# Redesigning a nanobody's interface with a ferredoxin

The starting design was a 118-residue nanobody modelled against a ferredoxin from the Patescibacteria group.

Target sequence: MAKSKVITGETVELKIEIDQETCIGCGTCSVIAPDSFELDKNFKSCLKSPIKDNKKTILEAAQSCAVDAIKVIDNRSGKQLWPES

Starting design: QVQLVQSGGGLVQAGGSLRLSCAASVRISSFLLMGWYRQAPGKQRELVADIFSTGKLIYADSGKGRFTISRDNAKNTVYLQMNRLKPEDTAVYYCHARGRSSSGGSAWGQGTQVTVSS

Predicted complex (target, then binder):
């Protein structure tokens, strides 16, 4: 349908967005947060359903992404936690 | 402006060991994390290991049980000890550092070839 290279998902605490166009397929996110991230068939980061890692682990995965393909937003406040804006 | 200068690497027989070093031009305590990646010809650059400023260690499966990441804050250096090397470990290894804010971005070392002969 509408073309989108942005994958979104949520936990109770977080909204997570992945820009697959920016993603280089290094696997870092899936190693750090293996219950939340995986690589799809095109070797791009995507989200598991359900997302099971805690907030700290998910944030660490986003922070370790060398190309900043992963955005993390606090669901309660709407504040973007990573990348800092 | 951040410079990461790598040393170590080279040719080693299977079963051998190498230690890679990565020295930073700024205090490494200023980074959120540092780590090692590797890239074989025709493949994507992949994570090998990360060390967070908190001391948390992350290892990819490829080197699990054989590779150890460590750091020495006094020397502004992070290390990758690679033991029981296999031919499939042959790759260019890159040091990586991530600043505490996203505006600091990522810094990469120049790359170090590791070649493991059978």
């Amino acid at each position: 349908m509408a073309k989108s290279k942005v994958i979104t998902g949520e936990t109770v605490e977080l909204k997570i967005e992945i820009d697959q166009e920016t993603c280089i397929g290094c696997g870092t996110c899936s190693v750090i947060a293996p219950d939340s991230f995986e690589l799809d068939k095109n070797f791009k980061s995507c989200l598991k359903s359900p997302i099971k890692d805690n907030k700290k682990t998910i944030l660490e995965a986003a922070q370790s992404c060398a190309v900043d393909a992963i955005k993390v937003i606090d669901n309660r406040s709407g504040k973007q936690l990573w990348p800092e804006s | 402006q951040v410079q990461l200068v790598q040393s170590g690497g080279g040719l080693v027989q299977a079963g051998g060991s190498l230690r890679l070093s990565c020295a930073a031009s700024v205090r490494i305590s200023s980074f959120l994390l540092m780590g090692w990646y590797r890239q074989a010809p025709g493949k994507q650059r992949e994570l090998v290991a990360d060390i967070f400023s908190t001391g948390k260690l992350i290892y990819a499966d490829s080197g699990k049980g054989r590779f150890t990441i460590s750091r020495d804050n006094a020397k502004n250096t992070v290390y990758l000890q690679m033991n029981r090397l296999k031919p499939e470990d042959t790759a260019v290894y890159y040091c990586h550092a991530r600043g505490r804010s996203s505006s600091g971005g990522s810094a990469w070392g120049q790359g170090t070839q590791v070649t493991v002969s059978s």

Residues are numbered sequentially along each chain, without an antibody numbering scheme. All structures and outcomes here were computed rather than measured, with each effect judged by comparing predicted interfaces.

The binder's CDR1 residues Leu32 and Leu33 rested on the target's Gln63 and Ser64, both in a helix. In CDR2, Phe52 lay against target Ile32 and Glu60, Ile58 also met Ile32, and Lys56 formed a salt bridge with Glu60. From the framework, Tyr37 and Leu47 held the target around Cys26 and Thr28.

In CDR3, Arg98 paired with the target's Asp68 and hydrogen-bonded to its backbone, while Ser102 lay along target Trp82 to Glu84. The binder's His96, Ser106 and Trp108 gathered around target Ala66. This design was the first running best.

## Trial 1: Valine in place of His96

Within the binder, valine in place of His96 decreased the predicted affinity for the target. Histidine had rested against Ala66 in a target loop, which the shorter valine only grazed. Binder Lys56 settled against target Glu60, but binder Ser102 lost its contact with target Trp82. Valine is nonpolar like alanine, yet it probably lacked the reach to make use of that match.

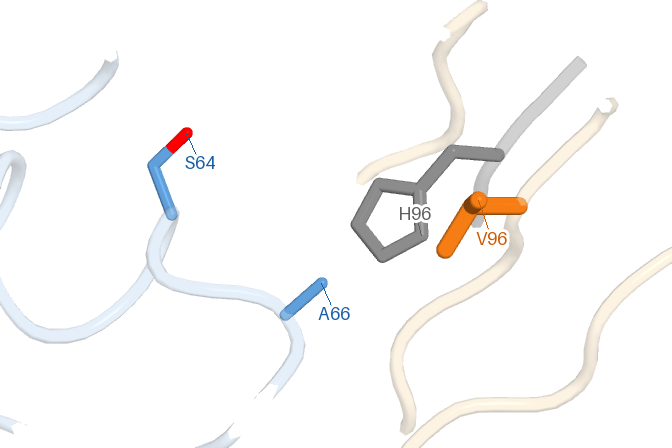
Valine (orange) in place of binder His96 (gray), with target Ser64 and Ala66 in blue. Dashes in these pictures mark polar contacts in a single prediction; only those that persist from model to model count as bonds in the text.

## Trial 2: Alanine in place of Phe52

Against the running best, alanine in place of Phe52 was predicted to make a far poorer binder. The phenyl ring had spanned the target's Ile32 and Glu60, and without it the binder could not be placed reliably. A lone methyl group presumably left too much of that surface uncovered.

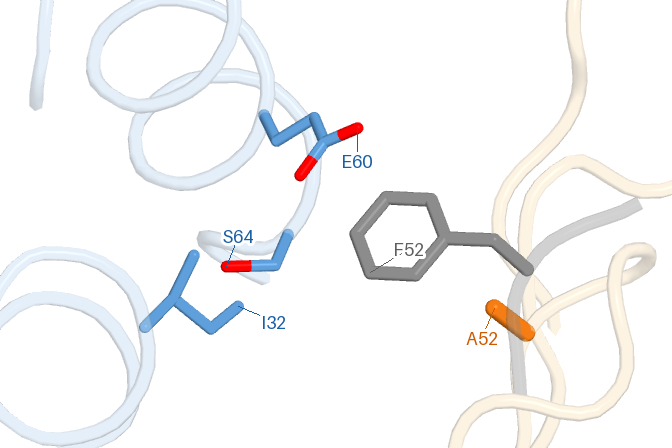
Alanine in place of binder Phe52, with target Ile32, Glu60 and Ser64.

## Trial 3: Leucine in place of Phe52

In terms of predicted binding, leucine in place of Phe52 was a step backward from the running best. Leucine lost the ring's contact with target Ile32 and only brushed Glu60. It cost less than alanine had, which suggests that size mattered here and that being hydrophobic was not enough.

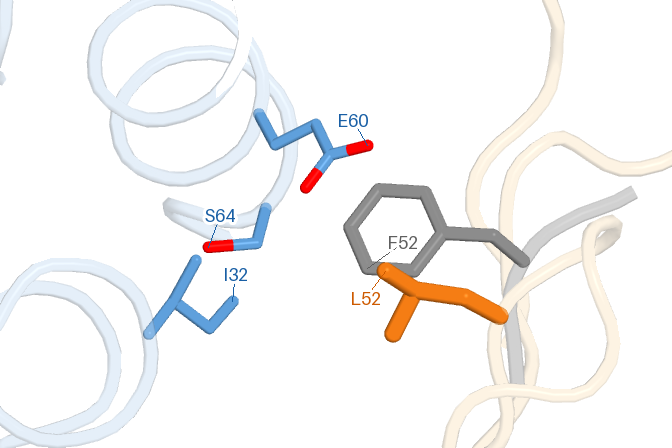
Leucine in place of binder Phe52, with target Ile32, Glu60 and Ser64.

## Trial 4: Serine in place of Thr54, arginine in place of Ser101

With serine in place of Thr54 and arginine in place of Ser101, the binder's modelled hold was neither much tighter nor much looser. Position 54 had no consistent target contact before or after. Arginine, like the serine it replaced, merely skimmed target Trp82 and Glu84, so a positive charge near an acid produced no salt bridge. Neither mutation was kept.

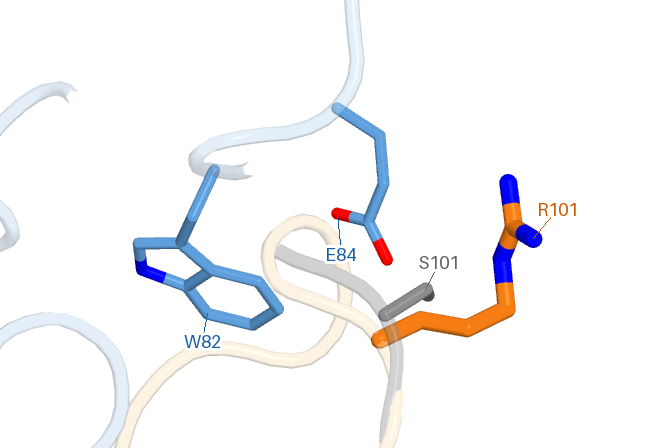
Arginine in place of binder Ser101, with target Trp82 and Glu84.

## Trial 5: Valine in place of Leu33, arginine in place of Phe52

Bearing valine in place of Leu33 and arginine in place of Phe52, the binder was predicted to bind with about the same strength. Leucine had sat against target Ser64, whereas valine made only glancing contact with it and Gln63. Arginine traded the ring's packing on target Ile32 and Glu60 for a hydrogen bond to Ser64. That bond may have offset the lost packing, but the two mutations' effects could not be separated. The pair was not carried forward.

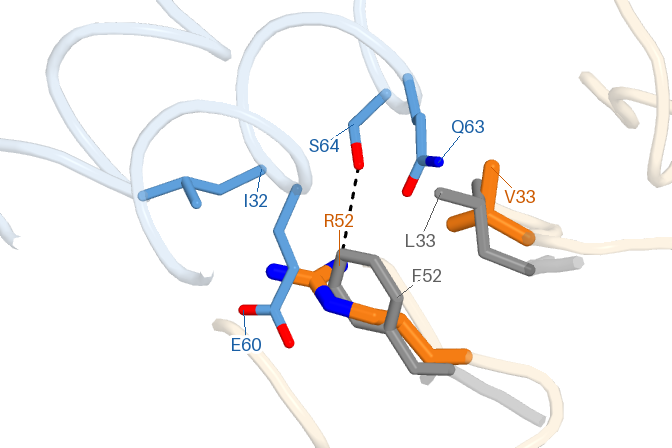
Arginine in place of binder Phe52 and valine in place of Leu33, with target Ile32, Glu60, Gln63 and Ser64.

## Trial 6: Leucine in place of Ile58

Leucine in place of Ile58 sharply decreased the binder's computed affinity. Isoleucine had leaned on the target's Ile32, and the variant had no dependable bound position. The two side chains share a size and differ in branching, so shape may have mattered, but the contacts do not explain so large a loss.

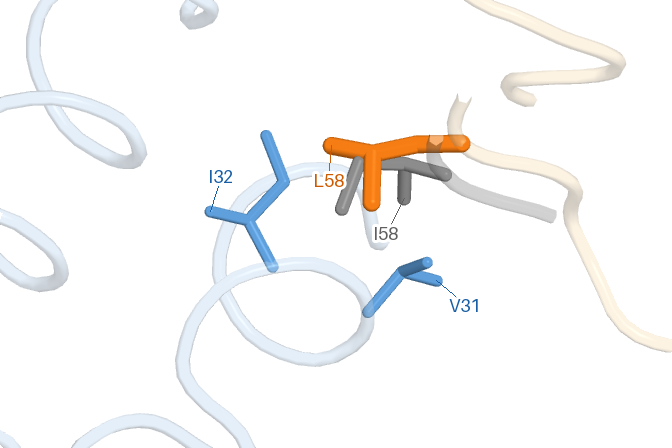
Leucine in place of binder Ile58, with target Val31 and Ile32.

## Trial 7: Asparagine in place of Leu32

Asparagine in place of Leu32 was predicted to leave the nanobody a much poorer binder than the running best. Leucine had lain against target Gln63, and with asparagine the arrangement of the complex became uncertain. Although glutamine ends in a polar amide, its methylene groups offer a surface for packing, which may be why the nonpolar leucine suited it better.

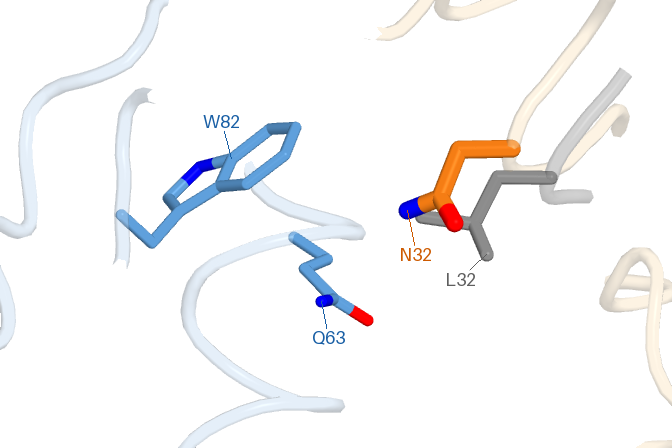
Asparagine in place of binder Leu32, with target Gln63 and Trp82.

## Trial 8: Proline in place of Ile58

For predicted binding, proline in place of Ile58 was a large step backward. Where isoleucine had met target Ile32, no contacts could now be read with confidence. Proline restricts the backbone and lacks an amide hydrogen, so it may have disturbed the binder's local structure as well as withdrawing a projecting side chain.

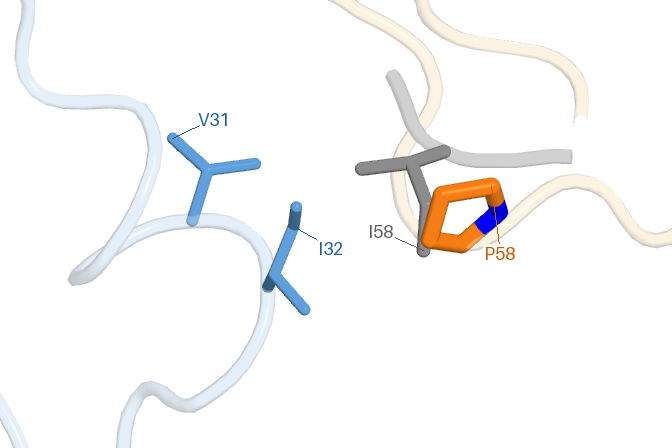
Proline in place of binder Ile58, laid onto the earlier design's pose, with target Val31 and Ile32.

## Trial 9: Valine in place of Leu32

The mutation was valine in place of Leu32, and the predicted effect was a looser hold. Valine still rested on target Gln63, but binder Arg98 lost its hydrogen bond to the backbone of target Cys65, and binder Ser102 came away from target Trp82. Staying nonpolar seemed to limit the damage compared with asparagine, while leucine's extra length may have helped seat CDR3.

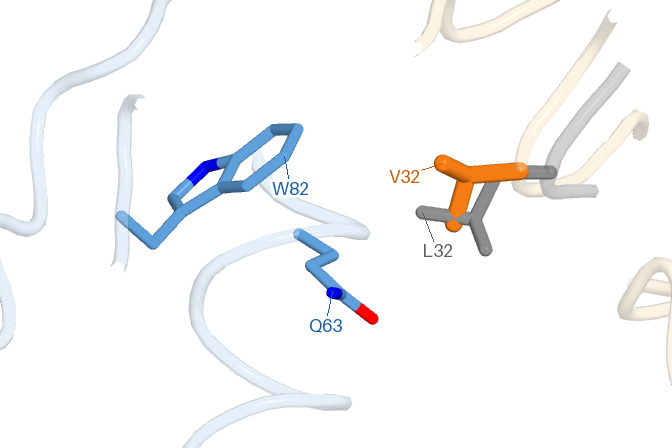
Valine in place of binder Leu32, with target Gln63 and Trp82.

## Trial 10: Tyrosine in place of Leu33

Carrying tyrosine in place of Leu33, the binder was expected to bind far less strongly. Leucine had fitted against target Ser64, but the variant yielded no trustworthy complex. Serine is small, so anything touching it lies close to the helix backbone, and there may have been no room for a ring.

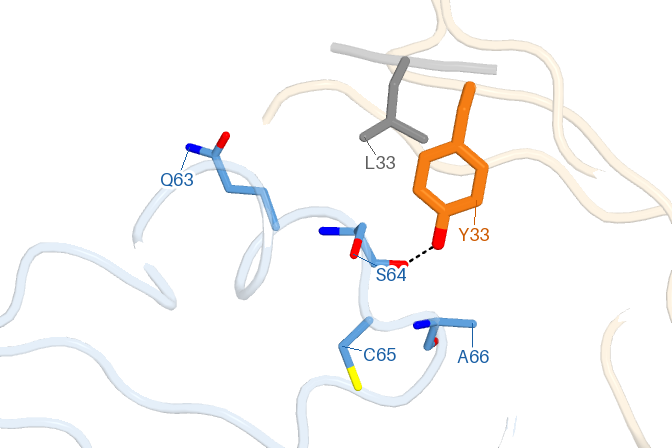
Tyrosine in place of binder Leu33, with target Gln63, Ser64, Cys65 and Ala66.

## Trial 11: Glutamine in place of Leu33

Glutamine in place of Leu33 greatly lowered the binder's predicted affinity. An amide could in principle hydrogen-bond to target Ser64, leucine's former partner, yet no convincing binding mode emerged. Glutamine is both longer and more polar than leucine, and either property could have been costly in a snug site.

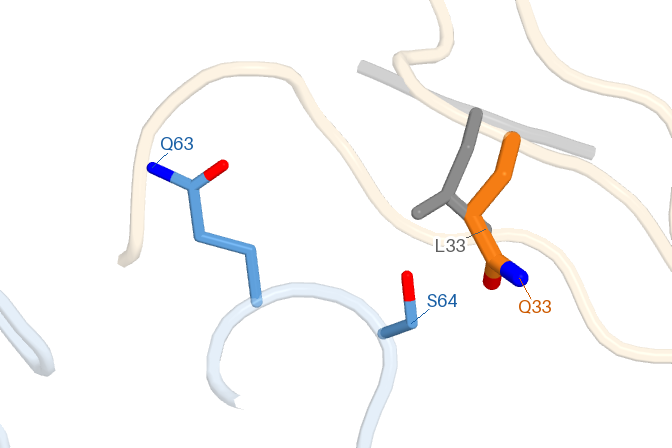
Glutamine in place of binder Leu33, with target Gln63 and Ser64.

## Trial 12: Phenylalanine in place of Leu33

Compared with the running best, phenylalanine in place of Leu33 was predicted to give a far poorer binder. Leucine's fit against target Ser64 again gave way to an uncertain placement. Phenylalanine lacks tyrosine's hydroxyl, so polarity alone could not account for the losses at this position. A limit on side-chain length fits all three, along with the tolerance of valine in trial 5.

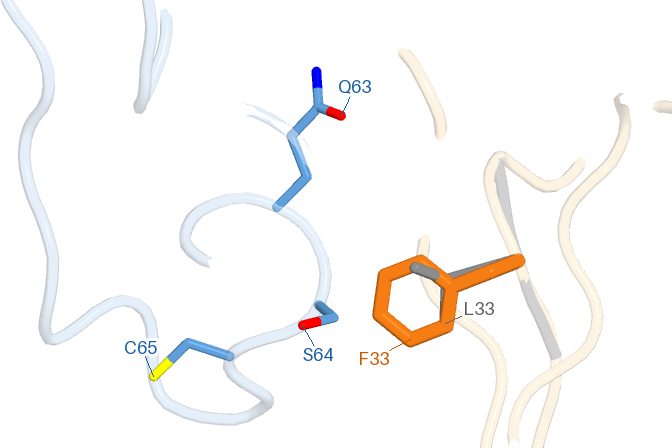
Phenylalanine in place of binder Leu33, laid onto the earlier design's pose, with target Gln63, Ser64 and Cys65.

## Trial 13: Valine in place of Phe52

In terms of modelled binding, valine in place of Phe52 was a setback. Valine found no lasting contact to replace those with target Ile32 and Glu60, and the binder shifted. Its Tyr37 let go of target Cys26 and Thr28, and its Leu47 exchanged a backbone hydrogen bond with Cys26 for simple packing.

Binder Gln44 now touched target Ile24, and binder Asp50 hydrogen-bonded to Thr28, but these gains apparently did not compensate. The starting design remained the running best.

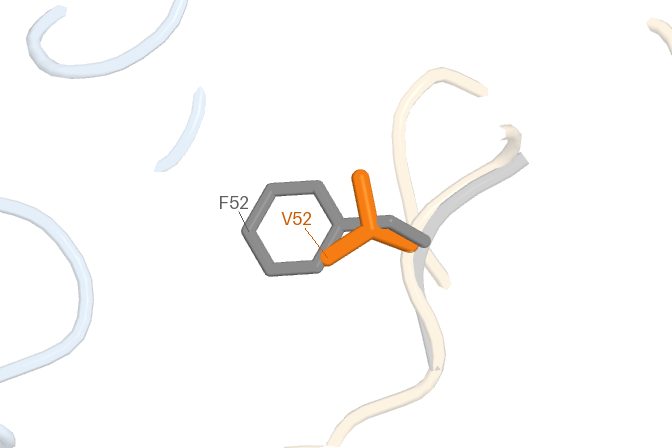
Valine in place of binder Phe52, with the old binder laid onto the new pose and no target residue near enough to draw.

## Trial 14: Phenylalanine in place of Ile58

With phenylalanine in place of Ile58, the binder's predicted hold was tighter. The ring lay against target Ile32 just as isoleucine had, so the contacts alone do not explain the gain. A broad, flat side chain may have covered this hydrophobic spot in a way that isoleucine, leucine and proline could not. The Phe58 design became the running best.

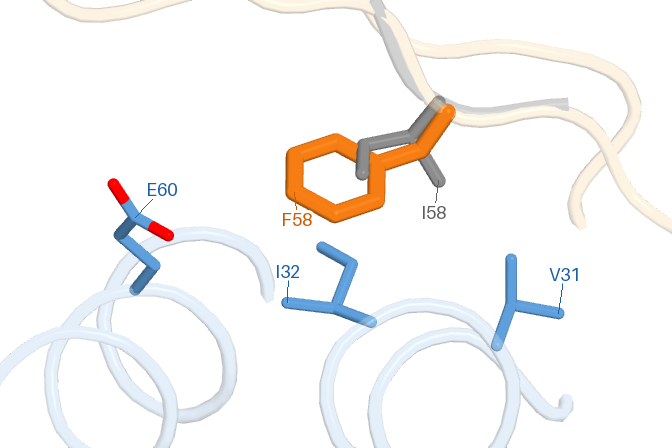
Phenylalanine in place of binder Ile58, with target Val31, Ile32 and Glu60.

## Trial 15: Tryptophan in place of Phe52

Bearing tryptophan in place of Phe52, the binder was predicted to bind more strongly. In the running best, Phe52 rested on target Glu60, and tryptophan kept that contact. Binder Tyr37 lost a hydrogen bond that it had made in that design to the backbone of target Ser64. The larger ring plausibly covered more of the helix, in keeping with the losses from smaller residues here. Trp52 was carried forward alongside Phe58.

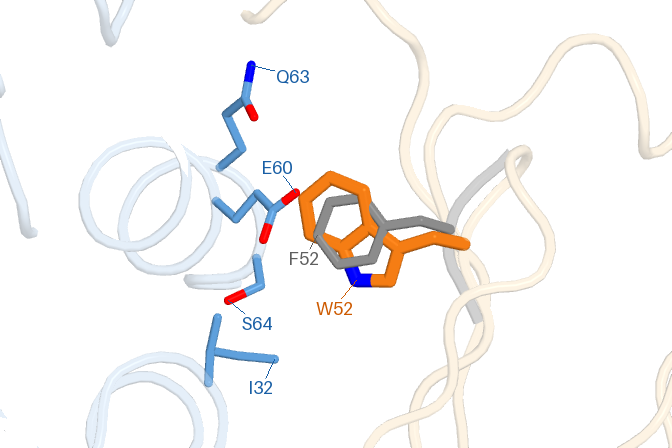
Tryptophan in place of binder Phe52, with target Ile32, Glu60, Gln63 and Ser64.

## Trial 16: Glutamine in place of Asp50, methionine in place of His96

Together, glutamine in place of Asp50 and methionine in place of His96 increased the binder's predicted affinity. Aspartate had only grazed target Thr28, Ile32 and Ser64, whereas glutamine, longer and able to donate a hydrogen bond, engaged the Ser64 backbone. Methionine preserved the contact with target Ala66 that valine had largely lost.

Elsewhere, binder Gln44 gained a hydrogen bond to the backbone of target Ile24 and binder Trp52 settled against Ser64, while binder Tyr37 lost its bond to Thr28. Neither mutation was tried alone, so the credit belongs to the pair, and both were kept.

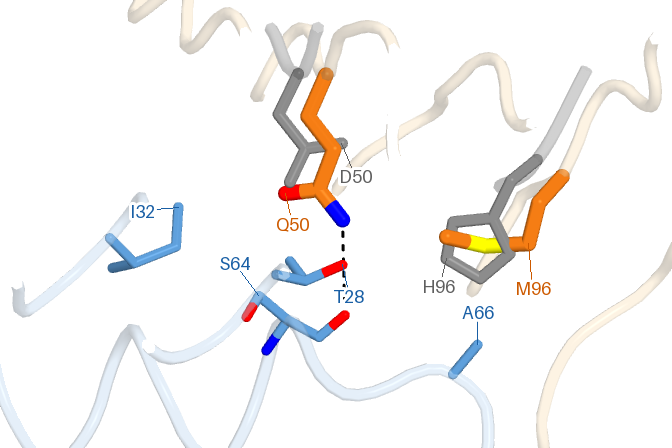
Glutamine in place of binder Asp50 and methionine in place of His96, with target Thr28, Ile32, Ser64 and Ala66.

## The final design

The best design overall combined Gln50, Trp52, Phe58 and Met96. It was predicted to bind far better than the starting design, and its interface was modelled with confidence.

Final sequence: QVQLVQSGGGLVQAGGSLRLSCAASVRISSFLLMGWYRQAPGKQRELVAQIWSTGKLFYADSGKGRFTISRDNAKNTVYLQMNRLKPEDTAVYYCMARGRSSSGGSAWGQGTQVTVSS

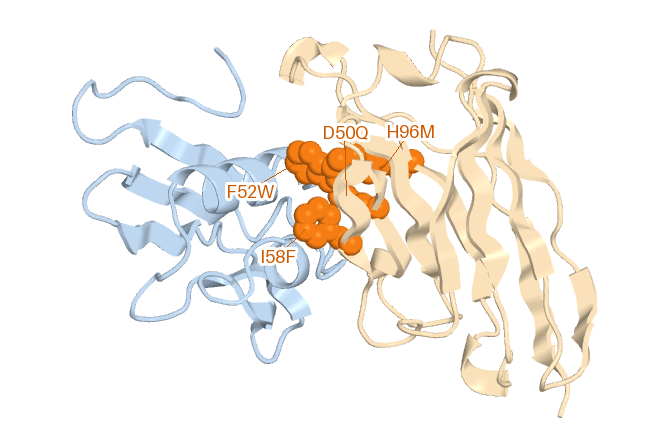
The final complex, with the target in pale blue, the binder in pale orange and the side chains that differ from the start as orange spheres.

## What this target wants from a binder

The predictions favor large aromatic side chains in CDR2: phenylalanine at 58 against the target's Val31 and Ile32, and tryptophan at 52 against its Glu60 and Ser64. As a pair, they also favor glutamine at 50, reaching the target's backbone, and methionine at 96, reaching its Ala66. In CDR1, nothing tried improved on leucine at 32 and 33, facing target Gln63 and Ser64.

Several unmutated binder residues carried contacts in both the starting and final designs. Tyr37 and Leu47 held target Cys26, Lys56 and Arg98 formed salt bridges with target Glu60 and Asp68, Ser102 followed the target's Trp82 loop, and Ser106 and Trp108 met target Ala66. They look worth preserving, though no trial tested them.

The predictions argue against small or medium aliphatic residues at binder position 52, leucine or proline at 58, aromatic rings or glutamine at 33, asparagine or valine at 32, and valine at 96. Across this interface, they favor side chains with the reach and shape to fit their site, and even a conservative swap could be costly.